Q: The target is a pyridoxamine 5'-phosphate oxidase family protein from an unclassified Nocardioides.

Target sequence: MSDTGRLVDIDATESWALVGQQSVCRIAWTSGDGPVVIPVNHVVHDGALWVRTTAYSKMVREVDDVRVAVLVDDLDRTTHLGWSVQLRGIAQVHYHAEEVPEPVRALQTWAPGTRALWVELQPDQVTGRRLVADG

Starting binder: NELERLIEEFFNAYEKAHKLAEKIKDEKIKEEYFDIAINQLSYQKEFKKKYEKEGEISEEDYKKALKFFIKQLNKAIELLKEKIKEEQ

Structure prediction before any mutation:
Amino acid sequence: MSDTGRLVDIDATESWALVGQQSVCRIAWTSGDGPVVIPVNHVVHDGALWVRTTAYSKMVREVDDVRVAVLVDDLDRTTHLGWSVQLRGIAQVHYHAEEVPEPVRALQTWAPGTRALWVELQPDQVTGRRLVADG
Amino acid sequence: NELERLIEEFFNAYEKAHKLAEKIKDEKIKEEYFDIAINQLSYQKEFKKKYEKEGEISEEDYKKALKFFIKQLNKAIELLKEKIKEEQ
Repeated sequence: MSDTGRLVDIDATESWALVGQQSVCRIAWTSGDGPVVIPVNHVVHDGALWVRTTAYSKMVREVDDVRVAVLVDDLDRTTHLGWSVQLRGIAQVHYHAEEVPEPVRALQTWAPGTRALWVELQPDQVTGRRLVADG
Repeated sequence: NELERLIEEFFNAYEKAHKLAEKIKDEKIKEEYFDIAINQLSYQKEFKKKYEKEGEISEEDYKKALKFFIKQLNKAIELLKEKIKEEQ
């Protein structure tokens, strides 16, 4: 095989399934001093991506009602084949637990004596790509 | 500018109130103060929306609201400091 791969589009249904199989994503947004990208744990529920953060994190302040991008991938470190999914849209911060679906709240443990907030992304763009070997 | 300063002051007060509440030993009181702080954040979000996206309030009205939310957070901070001392 040549050392070049071929990019193949992934439809939205498969893209969401792949995102749901992973527990870590990279979320990116524009901060006052430039773009920020950080890794966070995520869960998928009913067509939305959910991220837990501390109640006073800079994420809570900066992503509420702001356009963000999320990247989830699984690439082999040797072959560099695999897939990636980008999700883009306006993020919403949920301040009250009753706004967060119970299955989402139940999937993560909070540290005792702290309060977590949740960021929801219902993306308006889902772009999945798979890098497969030529042949 | 003054609006940016008030927004920064608001979030600083919010963070301080939360961090002090984390030090409270009585879990019921701790949750009460978490709720007070989070309610101010929810109100700030609503006024920001009205100012930035709906045009329903003026910049001066938003500043007045921020000053009020900051005042509520500062009251909570002082009460939290007293309660922390009482628990020591």

A: Every structure and every change in binding here is a model's prediction, untested by experiment.

Q: What do the binder swaps Y14->R and K53->M do?

A: The mutant is predicted to bind much more weakly than its parent, the starting design. Y14 lies against target A55 and Y56, hydrogen-bonding to the A55 backbone, and K53 forms a salt bridge with target D65. The mutant has no reliable placement, and either swap could be responsible.

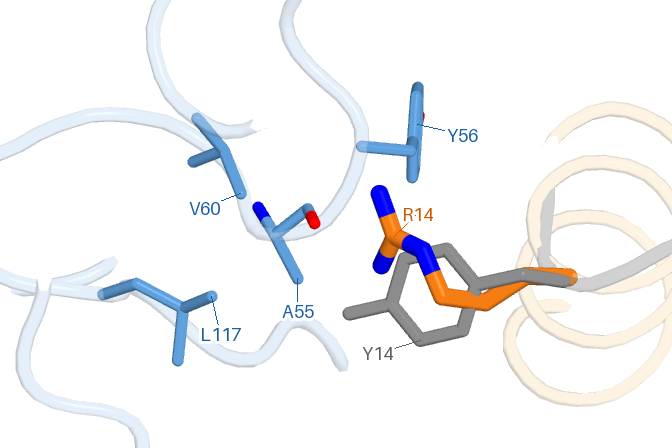
Y14->R overlaid on the parent's pose near target A55, Y56, V60 and L117, with the old side chain gray, the new orange and the target blue. Here and below, any dashes link polar atoms that lie close in one sampled model; a bond that most other predictions lack is treated as absent in the text.

Q: How about F11->L with E31->K?

A: Predicted binding is far weaker, and the pose is uncertain. F11 rests against target R61, while E31 pairs with target R115. Losing the ring may hurt, as may facing an arginine with another positive charge.

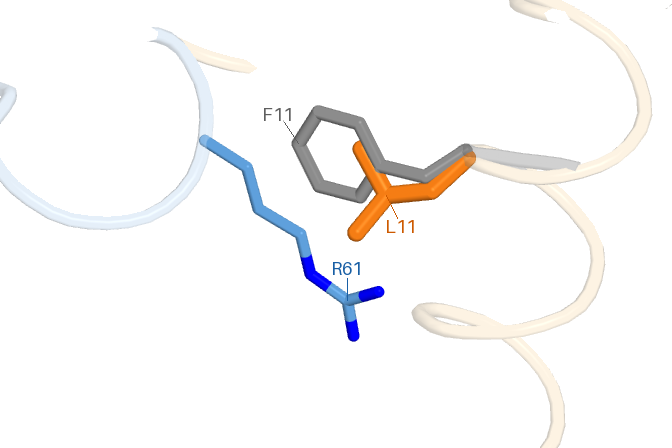
F11->L overlaid on the parent's pose beside target R61.

Q: And F11->L with E8->L?

A: This pair is predicted to bind more weakly. Both positions on the binder's first helix engage target R61, through a ring and a salt bridge. Leucines offer neither, though no dependable pose shows what they do instead.

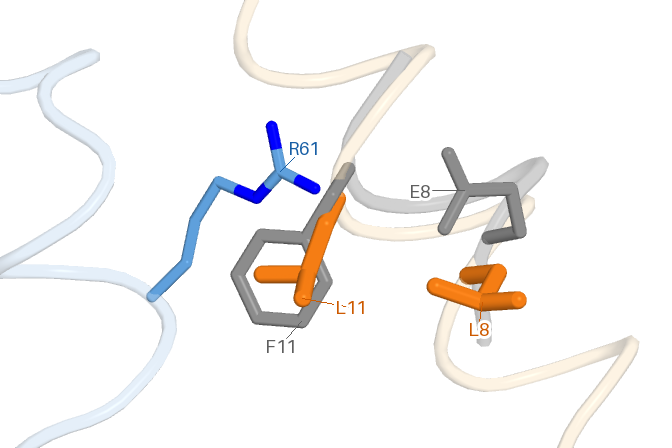
F11->L and E8->L beside target R61.

Q: What happens with I7->W and K30->T?

A: Predicted binding is weaker. I7 has no consistent target contact, while K30 touches target G113. Threonine may be too short to reach, but the placement is doubtful and the bulky tryptophan could also matter.

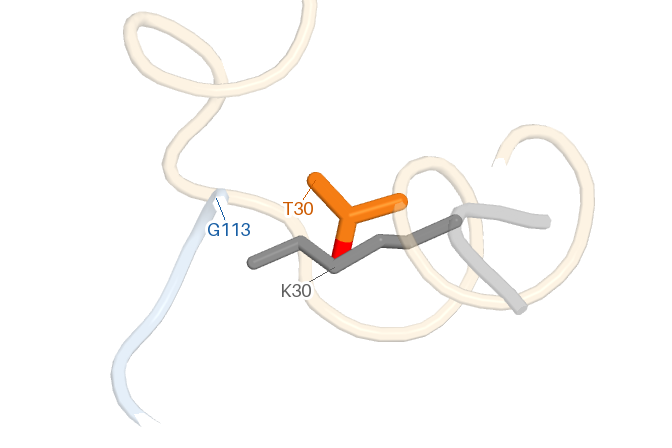
K30->T near target G113.

Q: What about F11->M alone?

A: It is predicted to bind much more weakly, with no settled pose. Methionine is hydrophobic but flexible, so target R61 seems to favor a flat aromatic face, which can support an arginine side chain.

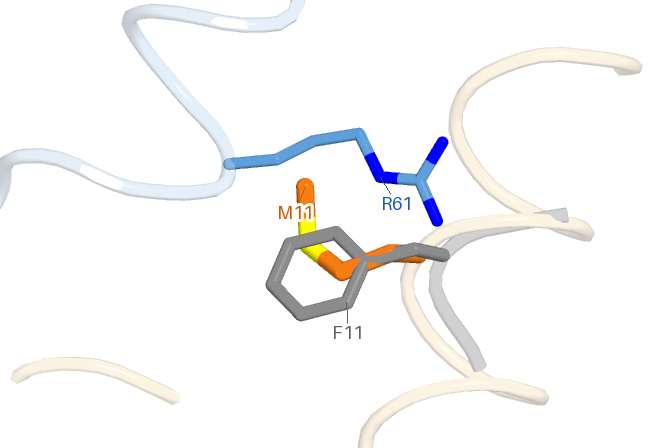
F11->M beside target R61.

Q: How do E22->D and I38->R fare?

A: Predicted binding is far weaker, and the model cannot place the mutant reliably. E22 only grazes the target, whereas I38, on the binder's second helix, sits against target Y95 and R115. A positive charge there may repel R115, though neither swap is isolated.

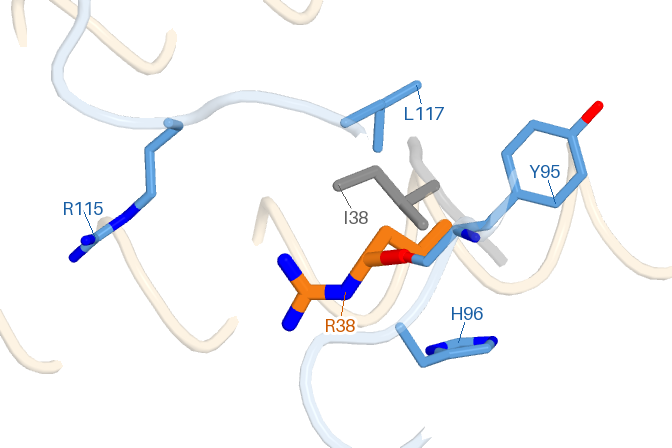
I38->R among target Y95, H96, R115 and L117.

Q: What does K53->L do?

A: The mutant is predicted to bind more weakly. Leucine cannot keep this binder loop's salt bridge to target D65, a plausible cause, although the new pose is unclear.

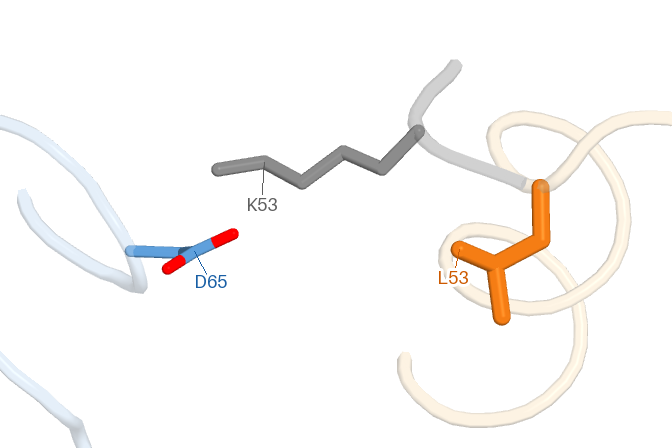
K53->L near target D65.

Q: And F34->W?

A: Much weaker binding is predicted. F34 lies along the target loop of G113, T114 and R115. The larger ring may fit poorly in this parent, but there is no trustworthy pose to confirm that.

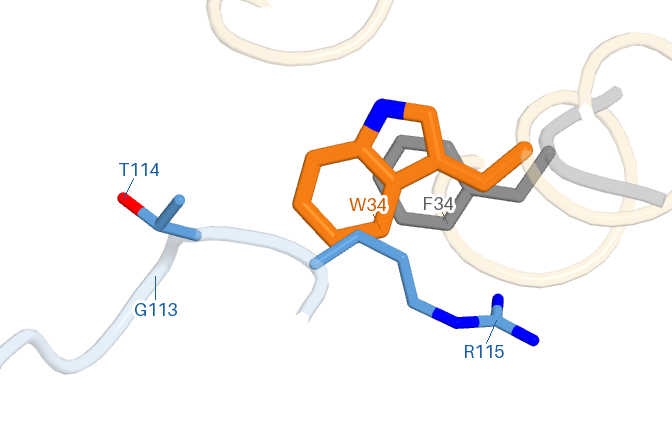
F34->W beside target G113, T114 and R115.

Q: What about E15->Q with I38->F?

A: Together they are predicted to bind far more weakly. E15 touches target Y56 and loses its charge, while phenylalanine might crowd the space by target Y95 and R115. The uncertain pose leaves the cause open.

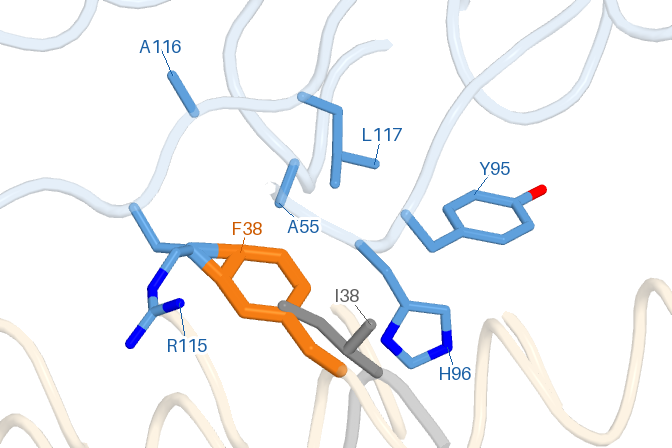
I38->F among target A55, Y95, H96, R115, A116 and L117.

Q: How about F11->E with E22->M?

A: Predicted binding is again much weaker, without a convincing placement. Glutamate could pair with target R61 but gives up the ring. E22 only brushes target Y56, G113 and T114, yet its swap may contribute too.

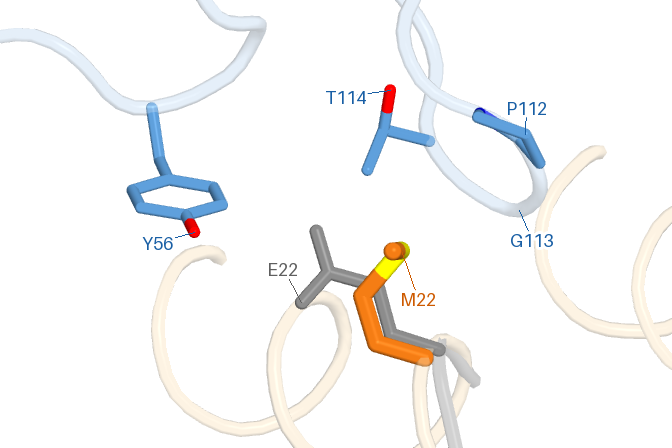
E22->M overlaid on the parent's pose near target Y56, P112, G113 and T114.

Q: What do I38->L and K45->N do?

A: This mutant is predicted to bind more tightly and becomes the parent. Position 38 keeps target R115 and trades Y95 for L117. K45 had a salt bridge to target D64, a hydrogen bond to the V93 backbone and contact with Y95; the shorter asparagine instead hydrogen-bonds to Y95. Binder E22 also gains target T114, while binder H18 loses target A55. Neither swap can take sole credit.

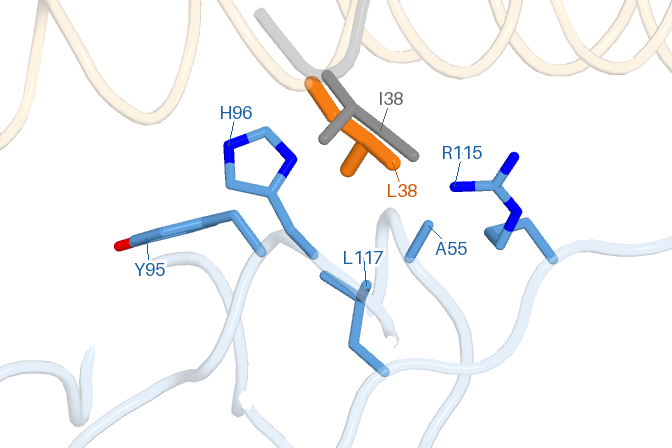
I38->L among target A55, Y95, H96, R115 and L117.

Q: And F11->W on that parent?

A: Predicted binding is stronger, so the swap is carried forward. Tryptophan keeps target R61 and also reaches V60, suggesting that a broader aromatic surface suits this target helix. Elsewhere, binder H18 meets target R115, and binder N45 hydrogen-bonds to target D64.

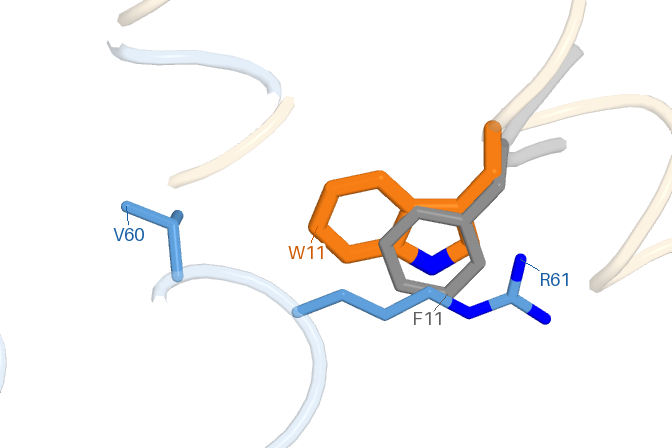
F11->W beside target V60 and R61.

Q: What does S42->E do?

A: Predicted binding is about the same, and the parent stays. Serine skims target Y95 and H96; glutamate contacts both and hydrogen-bonds to H96. Binder N45 loses its contact with Y95, which may offset the gain.

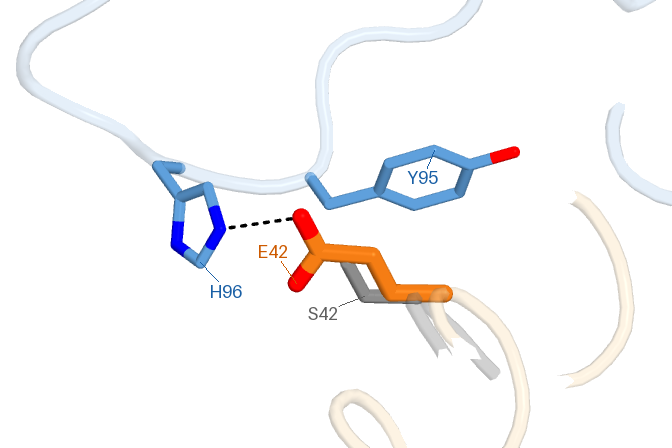
S42->E beside target Y95 and H96.

Q: How about F34->W with N45->A?

A: The prediction is essentially unchanged, so neither is kept. W34 adds target G113 to T114 and R115, but binder E31 loses its salt bridge to R115. A45 still touches target Y95 but cannot hydrogen-bond to D64. The contacts do not explain why W34 is tolerated here and so costly in the starting design.

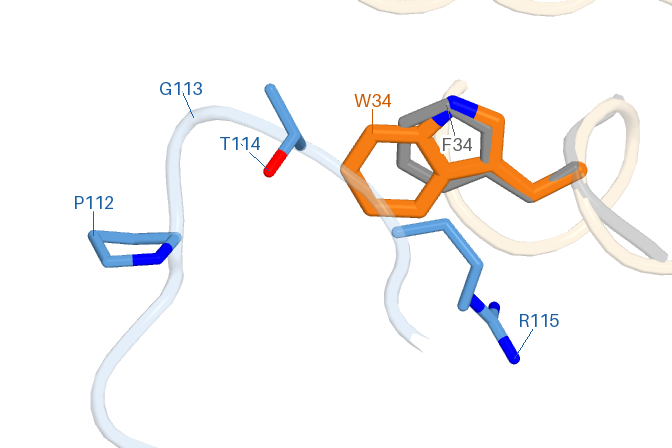
F34->W near target P112, G113, T114 and R115.

Q: What about K30->R with L38->I?

A: The mutant is predicted to bind more tightly and is the new parent. Arginine rests against target G113, which lysine now only grazes. The restored isoleucine adds target Y95 while keeping R115 and L117. Binder E31 gains a backbone hydrogen bond with target R115 and binder F34 reaches G113, though binder H18 loses R115. A closer fit along this loop may explain the pair's gain.

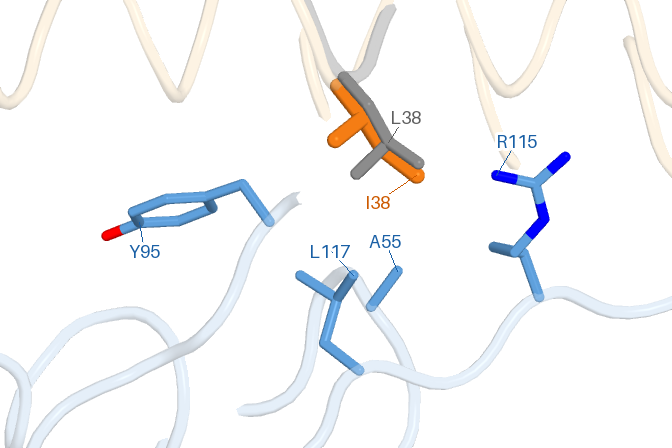
L38->I among target A55, Y95, R115 and L117.

Q: And I7->V with E15->K?

A: Predicted binding holds about level, leaving the parent in place. Position 7 remains at the fringe of target R61, and position 15 touches target Y56 with either charge. Binder K53 gains contact with target D65, while binder E31 loses its backbone hydrogen bond.

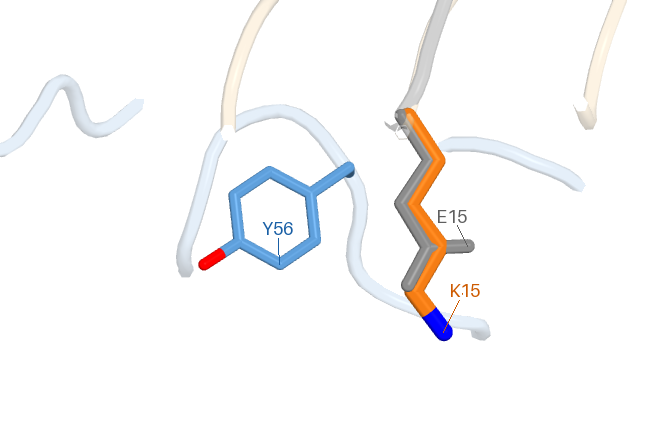
E15->K beside target Y56.

Q: What does S42->E do in this parent?

A: Here it is predicted to bind more weakly. Serine already contacts target Y95, and glutamate again adds a hydrogen bond to H96. However, binder E22 loses target Y56, and binder E31 loses its backbone hydrogen bond with target R115. The local gain seems to disturb the wider fit.

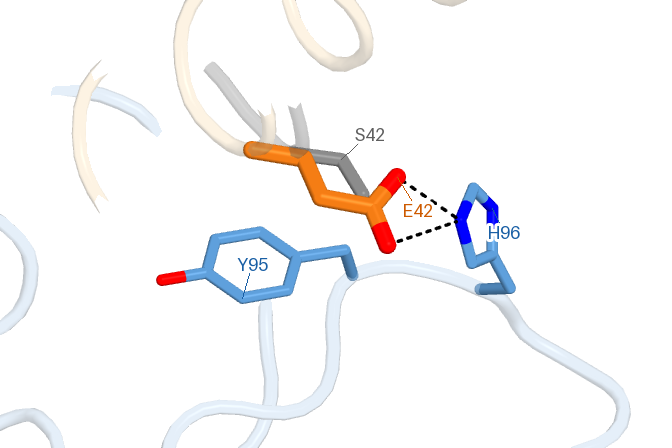
S42->E next to target Y95 and H96.

Q: Which design comes out best?

A: The one carrying F11->W, K30->R and K45->N, with I38 restored. It is predicted to bind much more tightly than the start, with a confidently modelled interface.

Its sequence: NELERLIEEFWNAYEKAHKLAEKIKDEKIREEYFDIAINQLSYQNEFKKKYEKEGEISEEDYKKALKFFIKQLNKAIELLKEKIKEEQ

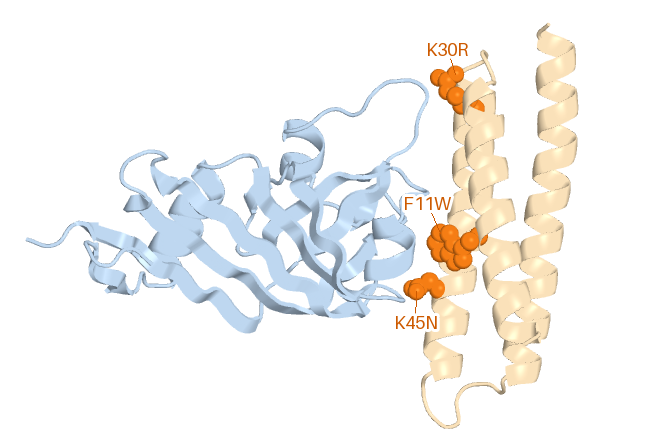
The final complex, with the target pale blue, the binder pale orange and side chains differing from the start as orange spheres.

Q: What does this target want from a binder?

A: The predictions favor an aromatic at binder position 11, preferably tryptophan, against target R61, with E8 supplying a salt bridge. Around target A55 and Y56, the best design uses Y14 and E22 for hydrogen bonds, supported by E15, H18 and K19.

On the second helix, the favored arrangement surrounds target R115 with acidic E31 and D35 and hydrophobic F34 and I38, while R30 reaches target G113. Binder I38, L41, S42 and N45 line target Y95, with N45 hydrogen-bonding to target D64. Positions 30, 38 and 45 only ever change alongside another swap, so their preferences are less certain.

The predictions argue against non-aromatic residues at 11, leucine at 53 in the starting design and, more tentatively, arginine or phenylalanine at 38 and lysine at 31. Tryptophan at 34 and glutamate at 42 are neutral at best, and their added contacts come with losses elsewhere.